Interviewer: The target is a bacterial DUF4440 domain-containing protein: MDSPEAVLADEVRRLIEVVEQKRYSAMLASDVAALEDLLDDNLVYTHSFGERDDKAGYLEKVANRFFVYHEIHHSSERIIVRERCAIVAGTMRAKATVGTAIREINNSCMAVWGKSGNQWRLLAYQPTPLAG

The starting nanobody, numbered sequentially like the target, is: QVQLVETGGGLVQPGGSLRLSCTASGFDFSEEPMTWYRQAPGKQRELVAVILSSPGKTNYTDSVRGRFTISRDNTKNMVYLQMNSLKPEDTAVYYCNVYGSDSWGQGTQVTVSS

Predicted structure:
Amino acid sequence: MDSPEAVLADEVRRLIEVVEQKRYSAMLASDVAALEDLLDDNLVYTHSFGERDDKAGYLEKVANRFFVYHEIHHSSERIIVRERCAIVAGTMRAKATVGTAIREINNSCMAVWGKSGNQWRLLAYQPTPLAG
Amino acid sequence: QVQLVETGGGLVQPGGSLRLSCTASGFDFSEEPMTWYRQAPGKQRELVAVILSSPGKTNYTDSVRGRFTISRDNTKNMVYLQMNSLKPEDTAVYYCNVYGSDSWGQGTQVTVSS
């Protein structure tokens, strides 16, 4: 018999899977407006080699097409729910043009989502390249 | 801006029934899971029941399962708790809330005593 806590946690996990998919779809489409709605104003976005952007810096790179994703495959292997915070541990593989170079991306990643008002927004992203 | 107003509490005999009502505002009610909590004297607030937004799935803590029913009316922004077969251990202040909110109403007292 499930508990009411378990039902709530499952619902939040479902919602987080939805916003994760929306974020990756927006990245694939270079959709700045969608990303603006999905990213928290206090975003800390870490890239594969450790460089960090705030929300404005990330969106500027998307708008200028500094990052152009050609395919993205992602999974959410574990989602930890705490009140207004959710932590996603997952993987992300992608093919992208970064600046002028084609990159193969294969990362484990951690994403932190926070509920602000009635919406879940990405607060933090931290990848770790899976180099053999 | 979340506001929650609970009504319907009172004094009732063991085995009796009460229906609690909660009026909610300050958020998109129809899109949010709603909850009932209770807090007995000297105890921590505990989650009693939940109702999801669509298709309105429900769940209950074991101590009330089969006796309590949570429901919602999205046209009135209201959530309800029908409490049947009440026991003295159900004595508590009952609160509704929306998931993720740390704003609380004043609650409504339910006292089950002979």

Designer: All structures and binding outcomes here are computed predictions, not measurements.

Interviewer: What does D102L do in the binder's CDR3?

Designer: Predicted binding stays about level. The aspartate forms a salt bridge with target R84, whereas leucine rests against that arginine, so nonpolar contact may substitute for the charge pair. The starting design stays.

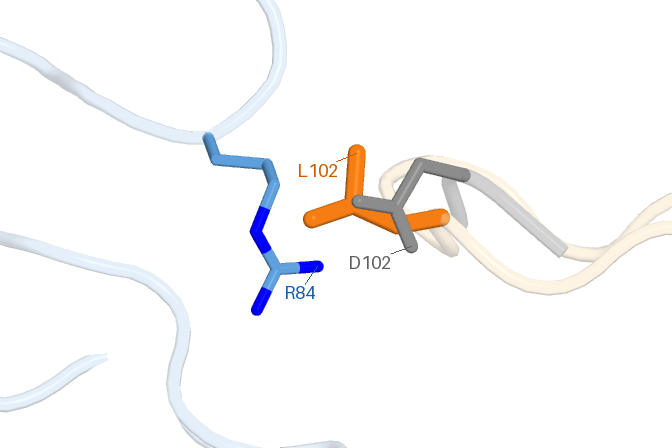
D102L beside target R84, with the old side chain gray, the new one orange and the target blue. Dashes in these pictures mark polar contacts in a single prediction; some don't hold up in repeat predictions, and the text doesn't count them.

Interviewer: And D28T in CDR1 with S53T in CDR2?

Designer: Computed binding hardly moves, so neither is kept. T53 gains a hydrogen bond to target E11, but T28 gives up a faint contact with target N118, and binder V50 loses target V7.

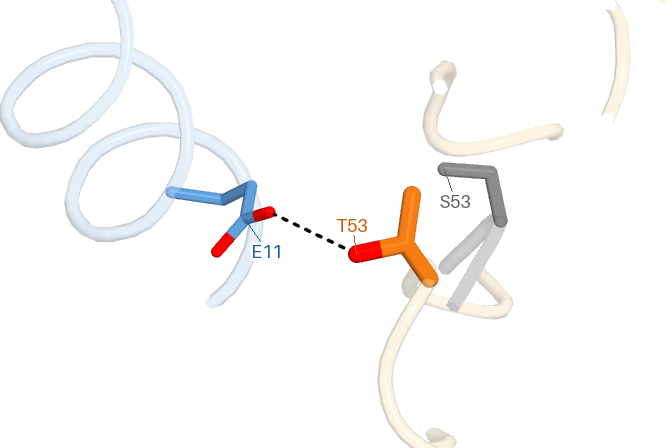
S53T with target E11.

Interviewer: What about Y99P with D102L, both in CDR3?

Designer: This variant is predicted to bind better and becomes the best design so far. Proline keeps the tyrosine's contact with target L8 but loses V12 and a hydrogen bond to the E83 backbone. The binder's backbone gains hydrogen bonds from P99 to target K115 and from G100 to target R84, which L102 also leans on. Since D102L alone changed little, proline may be shaping the loop, though the swaps could depend on each other.

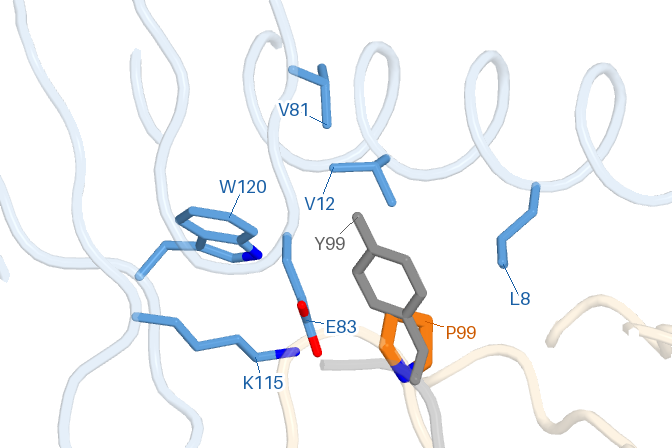
Y99P among target L8, V12, V81, E83, K115 and W120.

Interviewer: Building on that, what do S53T and L102D do?

Designer: They leave predicted binding much the same and are not adopted. S53 only grazes target E11 and R14, while T53 hydrogen-bonds to E11. Meanwhile, D102 makes little of the leucine's contact with target R84, so a gain and a loss may cancel.

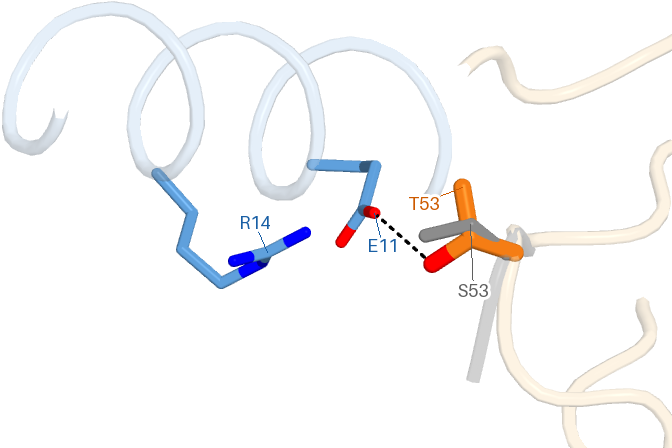
S53T with target E11 and R14.

Interviewer: How does P99L with S101T fare?

Designer: Computed binding goes down. L99 reaches target V12 as well as L8, but the backbone hydrogen bond to target K115 disappears. Position 101, also in CDR3, stays at the fringe near target R84. Losing proline could be the cost, but this pair does not isolate it.

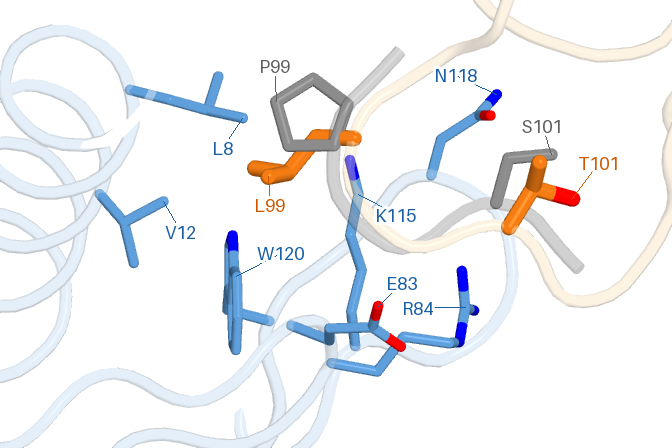
P99L and S101T among target L8, V12, E83, R84, K115, N118 and W120.

Interviewer: What about E31Y in CDR1?

Designer: It is predicted to bind worse. Both glutamate and tyrosine merely brush target L15, so the contacts do not explain the drop.

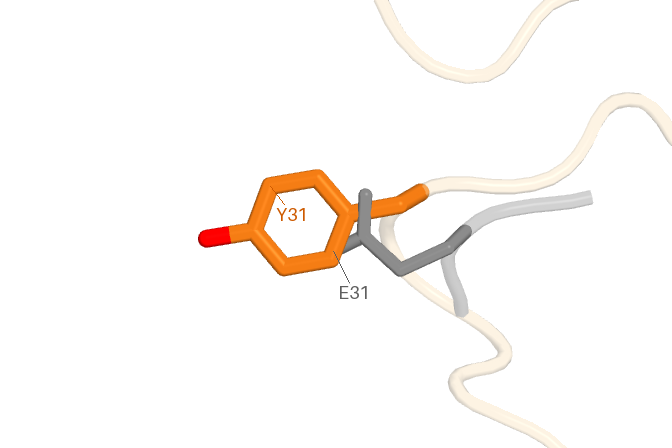
E31Y, with no target residue close enough to draw.

Interviewer: And N59Y in CDR2?

Designer: Predicted binding falls sharply. The asparagine sits against target P4 and V7 at the start of a helix, while the tyrosine variant has no reliable placement. The ring may be too large for this spot.

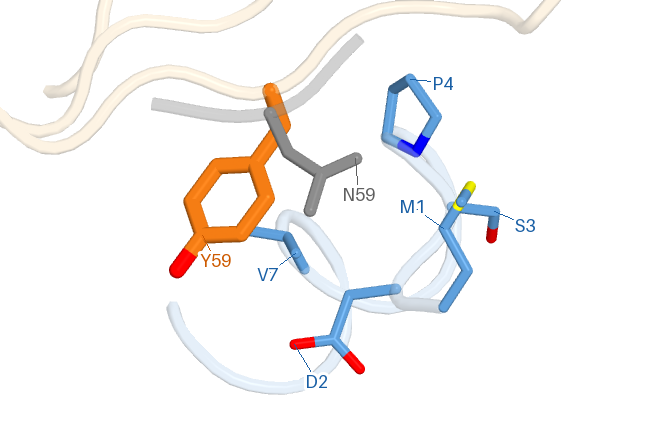
N59Y with target M1, D2, S3, P4 and V7.

Interviewer: What comes of G26L in CDR1 with V50Y in CDR2?

Designer: The pair is predicted to bind far worse. Beforehand, G26 skims target N118 and V50 lies against target P4 and V7. Afterwards, the binder's position is uncertain. Both swaps add bulk, and either could be responsible.

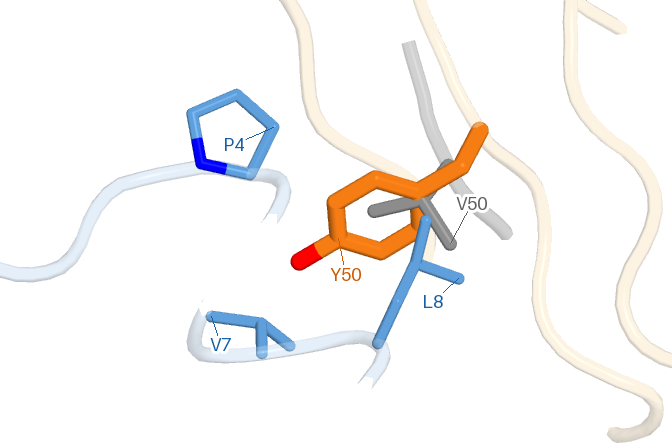
V50Y with target P4, V7 and L8.

Interviewer: What does P99I do alone?

Designer: Computed binding drops. Isoleucine keeps the target L8 contact and the backbone hydrogen bond to K115, and even adds target V12. The contacts therefore do not account for it. I infer that proline's ring, which restricts the backbone, matters more than extra hydrophobic surface.

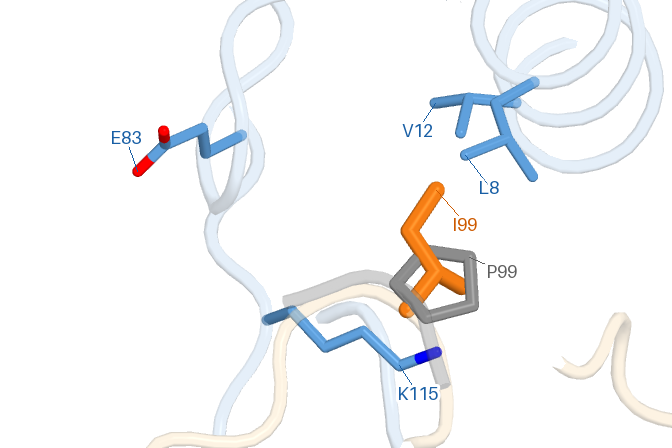
P99I with target L8, V12, E83 and K115.

Interviewer: And P33I in CDR1 with L102D?

Designer: That variant is predicted to bind worse. I33 touches target L8 and E11 just as proline does, D102 forms a salt bridge with target R84, and binder E32 gains target N118. Nothing there explains the decline, and neither swap can be singled out.

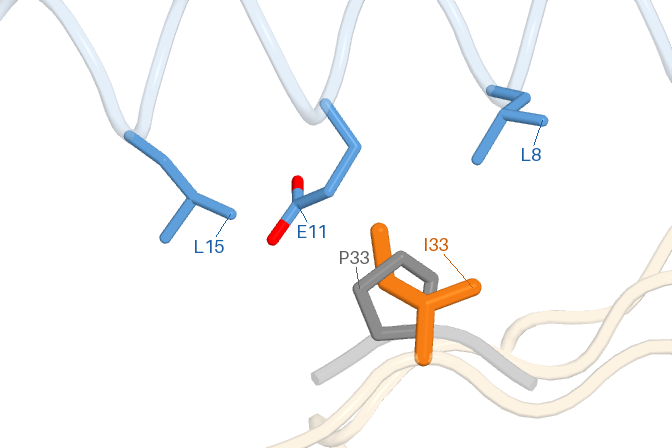
P33I with target L8, E11 and L15.

Interviewer: What happens with S53T by itself?

Designer: Computed binding goes up, making this the best design so far. Where serine scarcely reaches target E11 and R14, threonine hydrogen-bonds to both, and its backbone also bonds to E11. Binder P99 gains target V12, while V50 loses target V7. Threonine's branching may hold its hydroxyl toward these charged helix residues. In the earlier variants, the accompanying swaps or a different CDR3 may have masked the benefit.

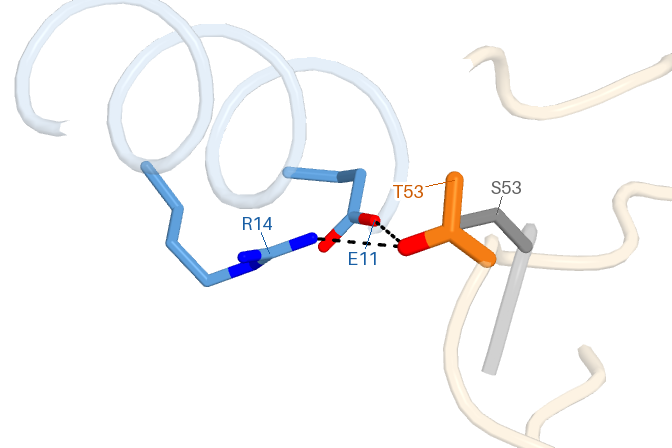
S53T with target E11 and R14.

Interviewer: From there, what about D28T in CDR1 with S54D in CDR2?

Designer: The pair is predicted to bind better, and both swaps join the best design so far. Neither position holds a lasting target contact before or after. Loop shape or the relocated negative charge might matter, but the contacts offer no explanation or way to divide the credit.

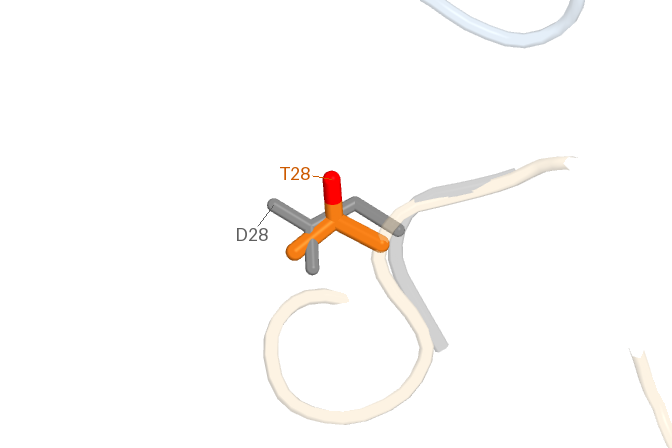
D28T, with no target residue close enough to draw.

Interviewer: How do P99Y and L102D fare on this background?

Designer: Computed binding goes down steeply. Tyrosine keeps proline's target V12 contact and backbone bond to K115, and adds target L8, W120 and E83, including a hydrogen bond to the E83 backbone. Binder V98 gains target N118, but D102 retains only a trace of contact with target R84. A richer set of contacts thus need not help, and the result fits the earlier preference for P99 with L102.

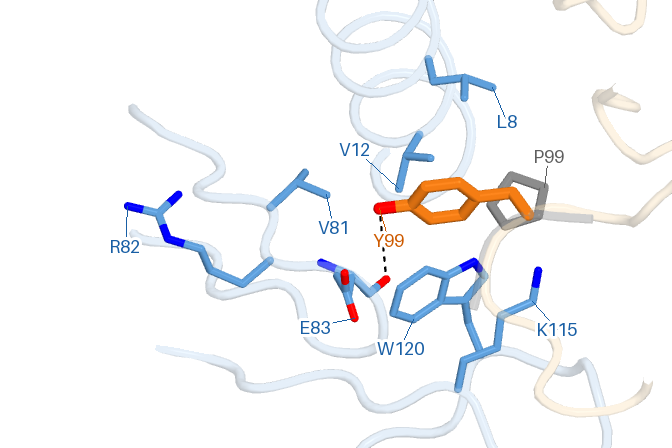
P99Y among target L8, V12, V81, R82, E83, K115 and W120.

Interviewer: What does N59Y do now?

Designer: It is again predicted to bind far worse. Here N59 hydrogen-bonds to the backbone of target D2 and touches P4 and V7. Tyrosine keeps only V7, and binder V50 loses target L8, suggesting a disturbed fit along the helix.

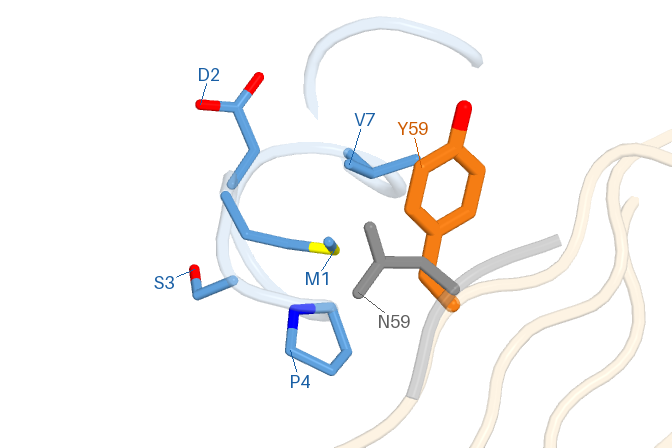
N59Y with target M1, D2, S3, P4 and V7.

Interviewer: What about P33L with S101L?

Designer: Predicted binding suffers a large drop. P33 had rested on target L8 and E11, with S101 just reaching target R84 and N118. The variant settles into no dependable arrangement, so I cannot tell which leucine is responsible.

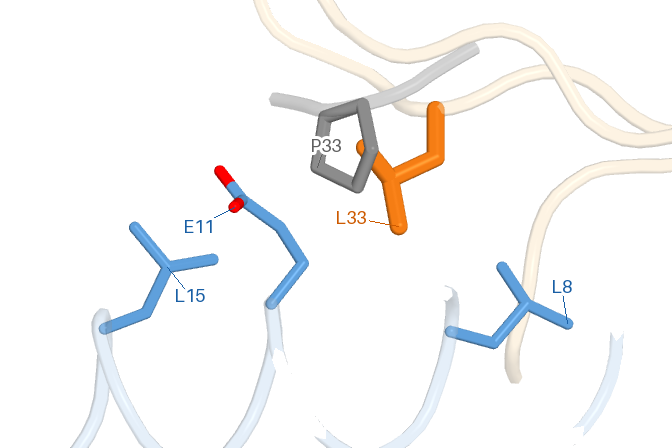
P33L with target L8, E11 and L15.

Interviewer: And G100R in CDR3?

Designer: Computed binding is far worse. Glycine's backbone hydrogen-bonds to target R84, whereas the arginine variant cannot be placed with confidence. A long, positive side chain may crowd or repel target R84 and K115, or the loop may need glycine's backbone freedom.

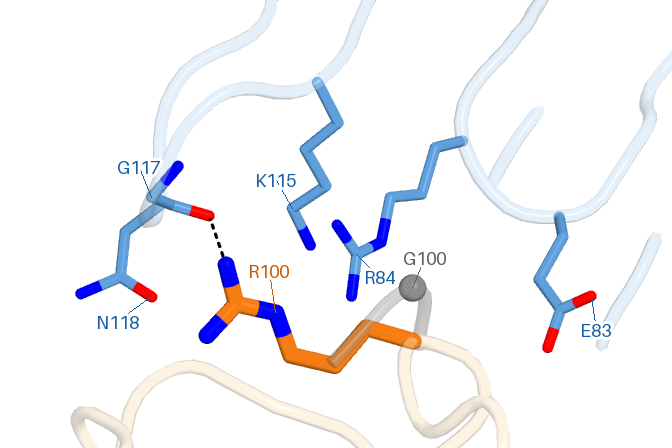
G100R among target E83, R84, K115, G117 and N118.

Interviewer: How about G26Q with S101L?

Designer: This variant is predicted to bind much worse. Q26 loses glycine's slight contact with target G117, and L101 grazes target E83 instead of R84 and N118. Such faint contacts explain little. Either position may need a small residue, but neither is changed alone.

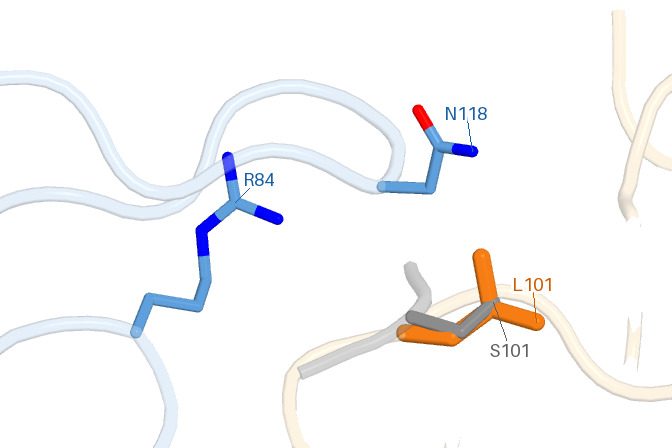
S101L with target R84 and N118.

Interviewer: What does N59A do?

Designer: Computed binding falls a long way. Alanine still touches target P4 and V7 but cannot make the side-chain hydrogen bond to the D2 backbone. Binder V50 and T61 gain target V7 and P4 respectively, yet binder T35 loses target L8 and T53 loses its bonds to target E11. With both larger and smaller replacements faring poorly, asparagine's size and polar amide probably help seat the binder.

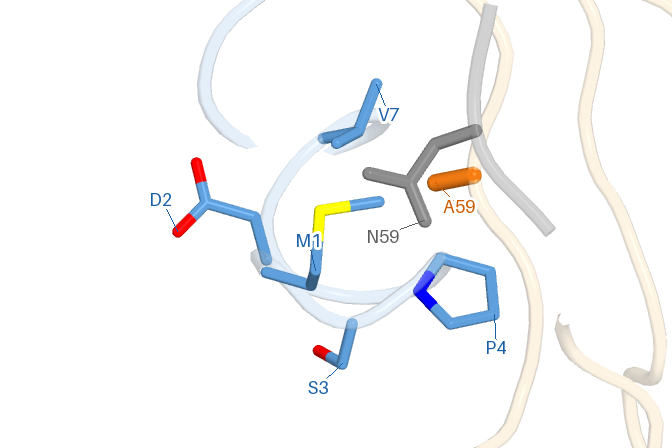
N59A with target M1, D2, S3, P4 and V7.

Interviewer: Which design is best overall?

Designer: It carries D28T, S53T, S54D, Y99P and D102L, and is predicted to bind far better than the start, with a confidently modelled interface: QVQLVETGGGLVQPGGSLRLSCTASGFTFSEEPMTWYRQAPGKQRELVAVILTDPGKTNYTDSVRGRFTISRDNTKNMVYLQMNSLKPEDTAVYYCNVPGSLSWGQGTQVTVSS

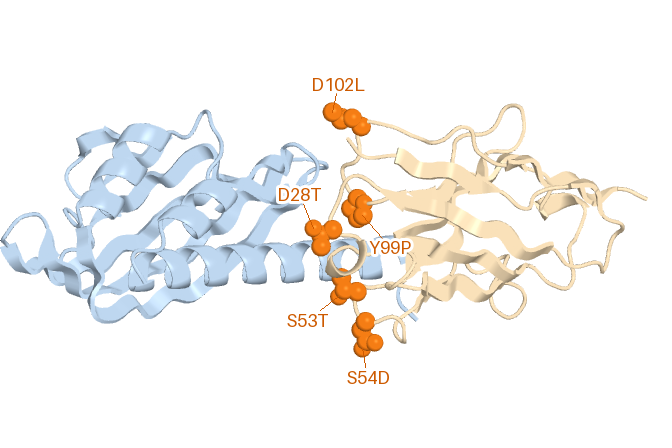
The final complex, target pale blue and binder pale orange, with side chains that differ from the start as orange spheres.

Interviewer: What does this target want from a binder?

Designer: The predictions favor compact, mostly nonpolar side chains along its first helix. Binder P33, T35, L47, V50 and L52 cover the stretch from target P4 to E11. Polar partners flank that patch: asparagine at binder 59 for the target D2 backbone, and threonine at 53 for target E11 and R14.

In CDR3, they favor P99 against target V12, with the backbones of P99 and G100 bonding to target K115 and R84, and L102 lying against R84. Binder E32 pairs with target K115, and V2 and F27 touch target N118, though these three are never varied. T28 with S54D is favored without any steady contact.

The predictions argue against replacing binder P99 or N59, against arginine at 100 and against tyrosine at 31. Larger residues at 26, 33, 50 and 101 also fare poorly, though only in paired swaps. Here, preserving loop shape and well-placed hydrogen bonds appears to matter more than adding contact surface.